Designing a nanobody against a Lokiarchaeota nucleotidyltransferase domain

The target is a putative nucleotidyltransferase domain protein from a Candidatus Lokiarchaeota archaeon.

Target sequence: MSTDKSFSKVPRLFRNYVSSFFQFLKDKLRGEILSVILYGSIARKNWKRESDVDLLLIVSNKFIEKYESSKISQLTIHFYNEIFGSELYDMMKFHPLSILTLTKKQTKRFRTLFYDIAMDGIILYDPKNIGSKLIEKYKKRIKNKGLKRIYVENDNFYWKRKDVKTGEIIEL

Starting nanobody sequence: QVQLVESGGGLVQPRGSLRLSCAASGFSISDIIMSWYRQAPGKEREMVSTINGSGSRTNYSDSVKGRFTISRDNAKNTVYLHMNSLKPEDTAVYYCNAVMNPRGPWGQGTQVTVSS

In silico complex, binder last:
Amino acid sequence: MSTDKSFSKVPRLFRNYVSSFFQFLKDKLRGEILSVILYGSIARKNWKRESDVDLLLIVSNKFIEKYESSKISQLTIHFYNEIFGSELYDMMKFHPLSILTLTKKQTKRFRTLFYDIAMDGIILYDPKNIGSKLIEKYKKRIKNKGLKRIYVENDNFYWKRKDVKTGEIIEL
Amino acid sequence: QVQLVESGGGLVQPRGSLRLSCAASGFSISDIIMSWYRQAPGKEREMVSTINGSGSRTNYSDSVKGRFTISRDNAKNTVYLHMNSLKPEDTAVYYCNAVMNPRGPWGQGTQVTVSS
């Protein structure tokens, strides 16, 4: 019941932490959550000792009319207080949550980050396929624009079009 | 702009006492988990003490347990570290931190030096 196949792709160490936070958000926000996607180094399975747990939270367009811009940060702080002194708090000390919250409308605006999410993202909750469609869109853009992920030191990377010469300005 | 400012450090004799303060501005510390960290020269920054949002629960590293007490005064938007029975090993720059989303600010730190 609590952990389904959506969370089975989350690295084992982080499953309880991520699923507990998701359930907490779902209880507080109910139908406002449209999609939740894990991304970043945890999703790539190359995290460091103090890497953040990066989540994209897609919410309804009415969210910004209903709640302050600080609502998710306030809920995250509330979650941290609820888990204080538990094993989940021990996880939080080294791996704090980093939540990017976007309305459905805001996901229509281009972000280079969506290439990362398209390649690495683990969908945790997506009943209306909002996250899936975002991922599919950016996978197609990677292919159509011939984008490549270029790795540099310490597993860092950036996106580059292969046909661009040094000094040219292009849109990704 | 959110800011944390540590104060109250100084030079003290072994077995002496100090009270550090961490004043927050630009945000309220109410309901925010607050922590003290320290960093000695050439060493990694380490957790010293943490206090939950209400102030009802605290944690301490083993090296300071029984000697240090963390407290908060939400009306003054300030967190304290009461340090007793100080040892030369406690010599470090002490930082406070707010556990926020995204990651909260760090202060500039305050130097505590315990003479040997």

The site spans a helical surface, including target Ile77, Tyr80, Asn81 and Tyr89, with neighboring loops and a strand. Numbering runs sequentially along each chain, without an antibody scheme. All structures and binding outcomes here are computed, and none is measured. Each candidate puts one nanobody mutation into the template, the best design so far.

1. Would you expect V99P to help the nanobody engage the target? No, it is predicted to hinder engagement severely. In CDR3, Val99 rests against target Tyr80 and Met92, whereas the proline candidate finds no reliable binding mode. Proline restricts the backbone and removes its amide hydrogen, which may distort the base of the loop.

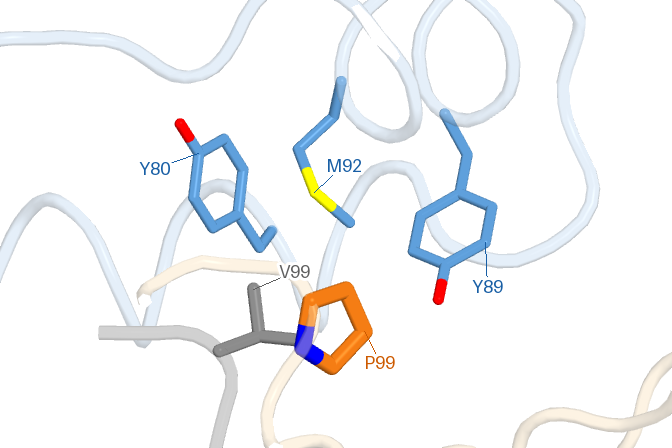
V99P beside target Tyr80, Tyr89 and Met92, with the old side chain gray, the new one orange and target residues blue. Here and below, any dashes link polar atoms that lie close in one sampled model; the discussion ignores those that don't recur across predictions.

2. Does binding rise after I33L? No, predicted binding falls sharply. Ile33 in CDR1 nestles among target Tyr80, Asn81, Phe84 and Tyr89, and with leucine the complex becomes uncertain. The two side chains match in size but branch differently, suggesting that shape matters in this aromatic cluster.

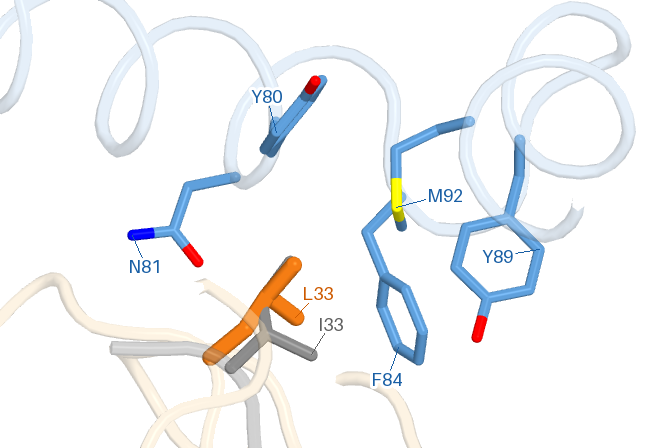
I33L with target Tyr80, Asn81, Phe84, Tyr89 and Met92.

3. Is D31N a good or a bad idea for binding? Neither, really, as modelled binding holds steady. Both Asp31 and Asn31 in CDR1 hydrogen-bond to target Asn81 through their backbone, so the side chain's charge seems unimportant. The template keeps aspartate.

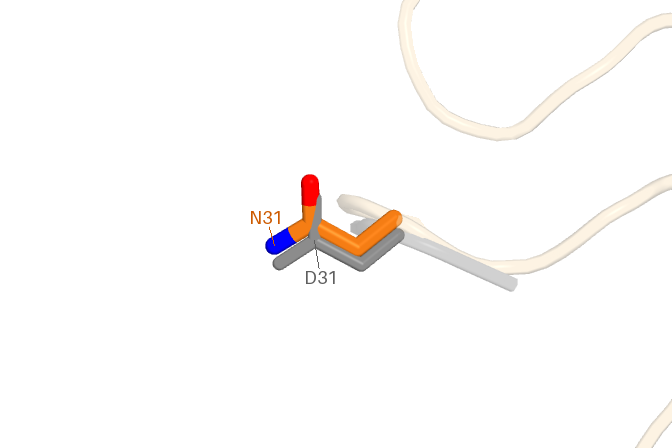
D31N, with no target residue near enough to draw.

4. Would I33T make a stronger or a weaker candidate? Far weaker, by prediction, with no dependable placement on the target. Threonine branches at the same carbon as isoleucine but is smaller and polar, probably a poor match for the target rings of Tyr80, Phe84 and Tyr89.

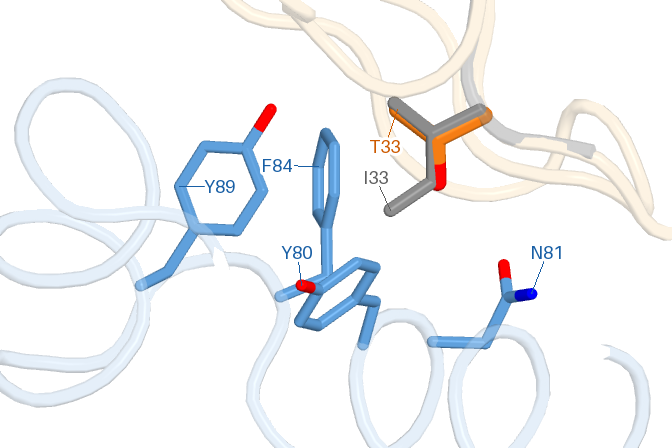
I33T laid onto the template's pose, with target Tyr80, Asn81, Phe84 and Tyr89.

5. Should I32W help engagement? No, it is expected to hinder it greatly. Ile32 in CDR1 makes a nonpolar contact with target Ile77, and tryptophan leaves the docking unresolved. Its large double ring may not fit that space.

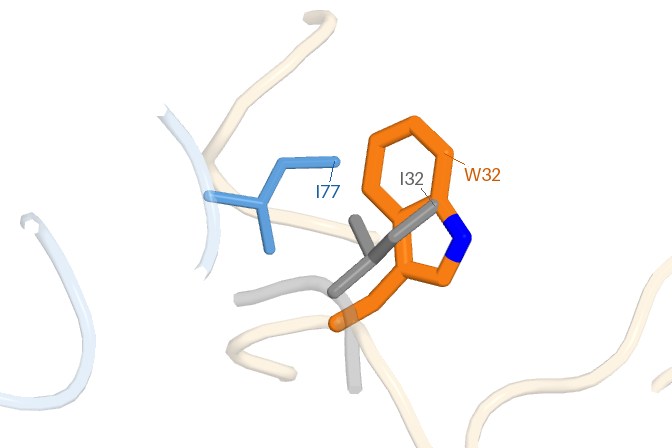
I32W beside target Ile77.

6. Does I32P raise binding? No, computed binding falls. Pro32 only grazes target Ile77, and a new contact between nanobody Asn101 and target Ser73 does not make up the difference. Together with the tryptophan result, this suggests that position 32 needs a medium-sized side chain that reaches Ile77 without crowding it.

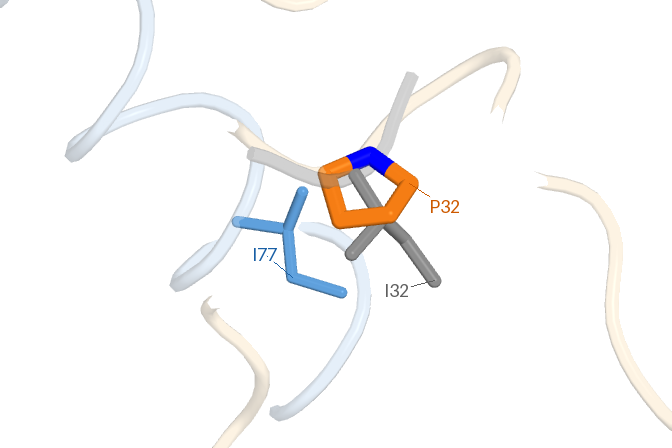
I32P beside target Ile77.

7. How about G53N, good idea or bad? Neither, since predicted binding stays about level. Asn53 in CDR2 retains glycine's backbone hydrogen bond to target Asn81 and also leans against that residue, but nanobody Ile32 loses its contact with target Ile77. Gain and loss may cancel, and glycine stays.

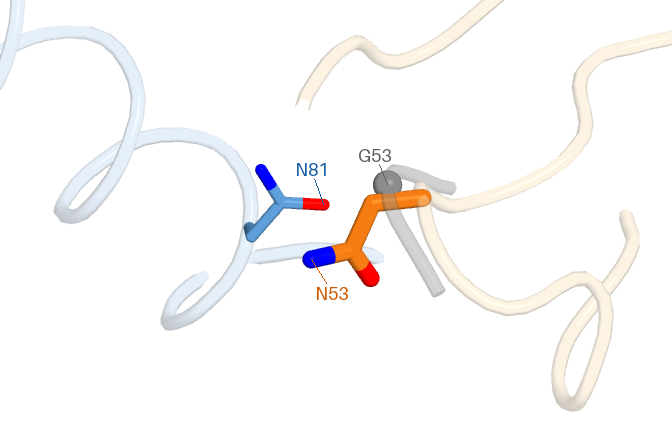
G53N beside target Asn81.

8. Is the I33Y candidate stronger or weaker? Much weaker, according to the modelling. Isoleucine's four-residue cluster of contacts gives way to an uncertain complex. Aromatic rings can pack well together, but tyrosine is probably too bulky for the space beside target Tyr80 and Phe84.

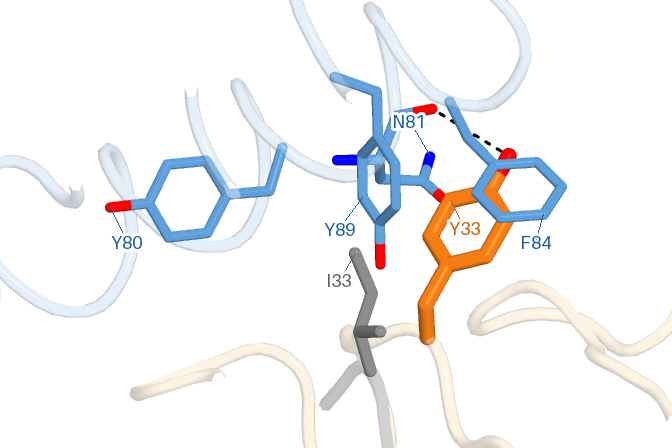
I33Y with target Tyr80, Asn81, Phe84 and Tyr89.

9. Would you expect I33V to help? No, predicted engagement suffers badly, and no convincing pose emerges. Valine keeps isoleucine's branching and hydrophobicity and is just one carbon smaller. Filling the space among the target's rings completely therefore appears to matter too.

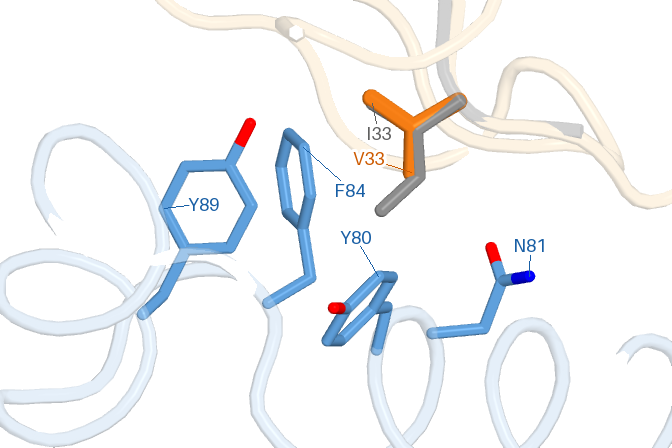
I33V laid onto the template's pose, with target Tyr80, Asn81, Phe84 and Tyr89.

10. Does binding rise with V99F? Yes, it is predicted to rise. Where valine meets target Tyr80 and Met92, Phe99 keeps Tyr80 and trades Met92 for Tyr89, Lys93 and Pro96. The broad ring probably covers more nonpolar surface. Elsewhere, framework Tyr37 now touches target Phe94, framework Arg45 makes a backbone hydrogen bond to target Arg49, and nanobody Asn101 bonds to the backbone of target Ile99. This candidate becomes the template.

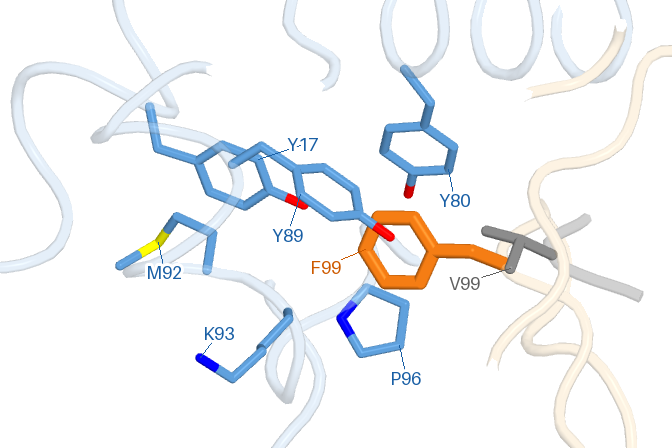
V99F with target Tyr17, Tyr80, Tyr89, Met92, Lys93 and Pro96.

11. Is I33P a good or a bad idea? A bad one, as modelled binding drops steeply and the pose becomes unreliable. Proline's short ring probably cannot reproduce isoleucine's fit against target Tyr80, Asn81, Phe84 and Tyr89, and it may also strain the nanobody's backbone.

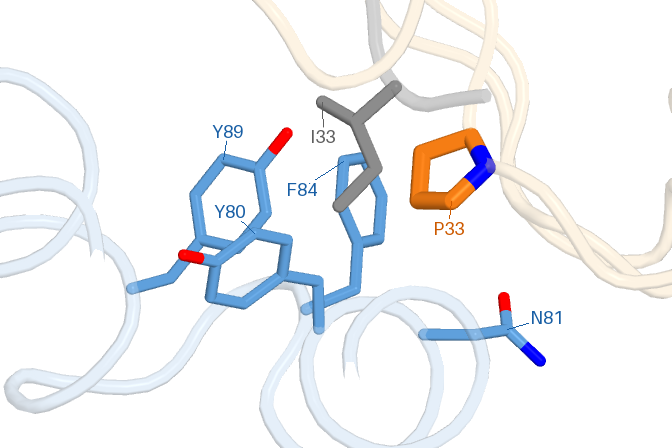
I33P with target Tyr80, Asn81, Phe84 and Tyr89.

12. Would N101V give a stronger or a weaker binder? Weaker, the prediction says. Asn101 in CDR3 lies against target Thr76 and Ile99, bonding through its backbone to Ser73 and through its side chain to the backbone of Ile99. Valine keeps only the Thr76 contact, and its side chain cannot hydrogen-bond, which likely explains the decline. Nanobody Pro102 picks up target Ser98, but the framework contacts from Tyr37 and Arg45 disappear.

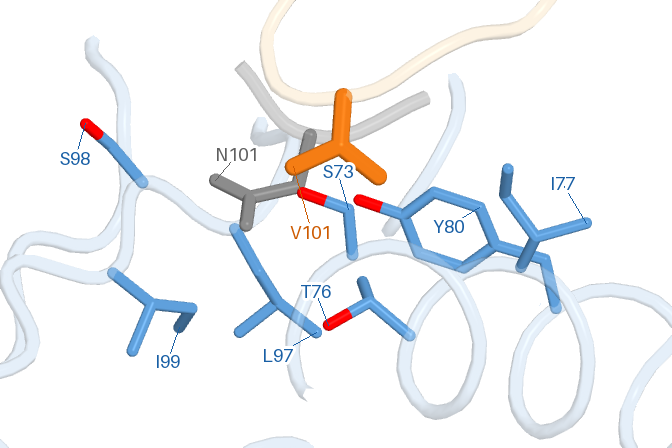
N101V with target Ser73, Thr76, Ile77, Tyr80, Leu97, Ser98 and Ile99.

13. Should M100W help the nanobody engage? No, it is computed to hinder engagement severely, leaving no trustworthy complex. Met100 in CDR3 only brushes target Ile77, Tyr80, Pro96 and Leu97. Such light contact need not mean spare room, and rigid tryptophan may clash where flexible methionine fits.

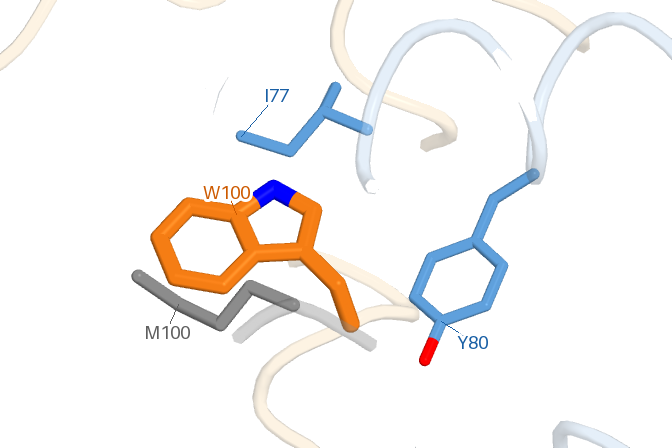
M100W beside target Ile77 and Tyr80.

14. Does binding go up after S35T? No, predicted binding falls a long way. Ser35 in CDR1 makes only glancing contact with target Tyr89, yet the threonine candidate has no settled pose. The contacts do not explain so large an effect from one added methyl group.

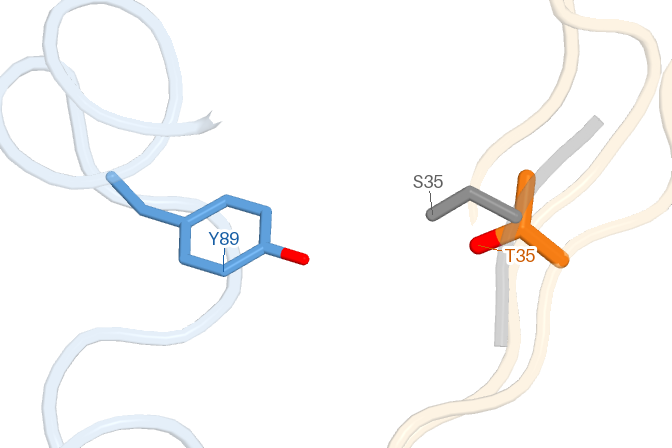
S35T beside target Tyr89.

15. Is R103V a good or a bad idea for binding? A good one, as predicted affinity rises. Arg103 in CDR3 forms a salt bridge with target Asp52, hydrogen-bonds to the backbone of Glu50 and touches Pro96. Valine gives up both polar links and sits against target Pro96 and Ser98. Exposed salt bridges compete with water, and a long side chain is costly to immobilize, so compact packing may be worth more here. The mutation joins the template.

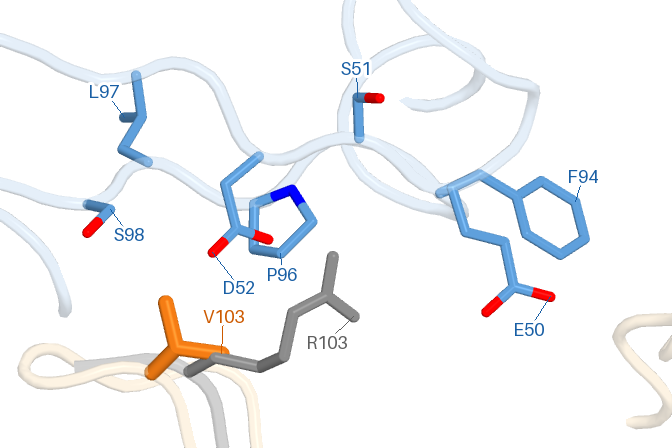
R103V with target Glu50, Ser51, Asp52, Phe94, Pro96, Leu97 and Ser98.

The best design overall carries V99F and R103V. It has a confidently modelled interface and is predicted to bind far better than the starting nanobody.

Final sequence: QVQLVESGGGLVQPRGSLRLSCAASGFSISDIIMSWYRQAPGKEREMVSTINGSGSRTNYSDSVKGRFTISRDNAKNTVYLHMNSLKPEDTAVYYCNAFMNPVGPWGQGTQVTVSS

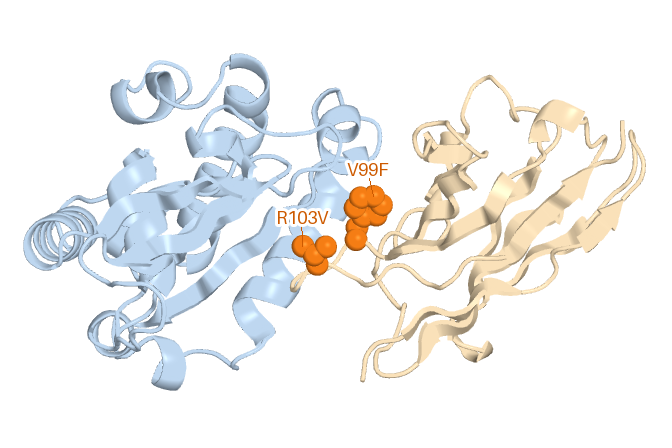
The final complex, with the target pale blue, the nanobody pale orange and the side chains that differ from the start as orange spheres.

What does this target want from a binder? The predictions favor closely fitted hydrophobic side chains on its helical surface. In the final model, nanobody Ile33 meets target Tyr80, Asn81, Phe84 and Met92, Ile32 covers Ile77, and aromatic Phe99 lies against Tyr80, Met92 and Lys93. Toward the target's strand, they favor a hydrogen-bonding asparagine at nanobody position 101 and a compact valine at 103.

Nanobody positions 31 and 53 bond to target Asn81 through their backbones, and both tolerate asparagine. CDR2 also gathers around target Phe84 and Tyr89, while framework Tyr37 meets target Phe94 and Glu44 forms a salt bridge with target Arg49, though these contacts are not tested directly.

The predictions argue against replacing nanobody Ile33, even with leucine or valine. They also disfavor proline at 32 or 99, tryptophan at 32 or 100, threonine at 35 and valine at 101.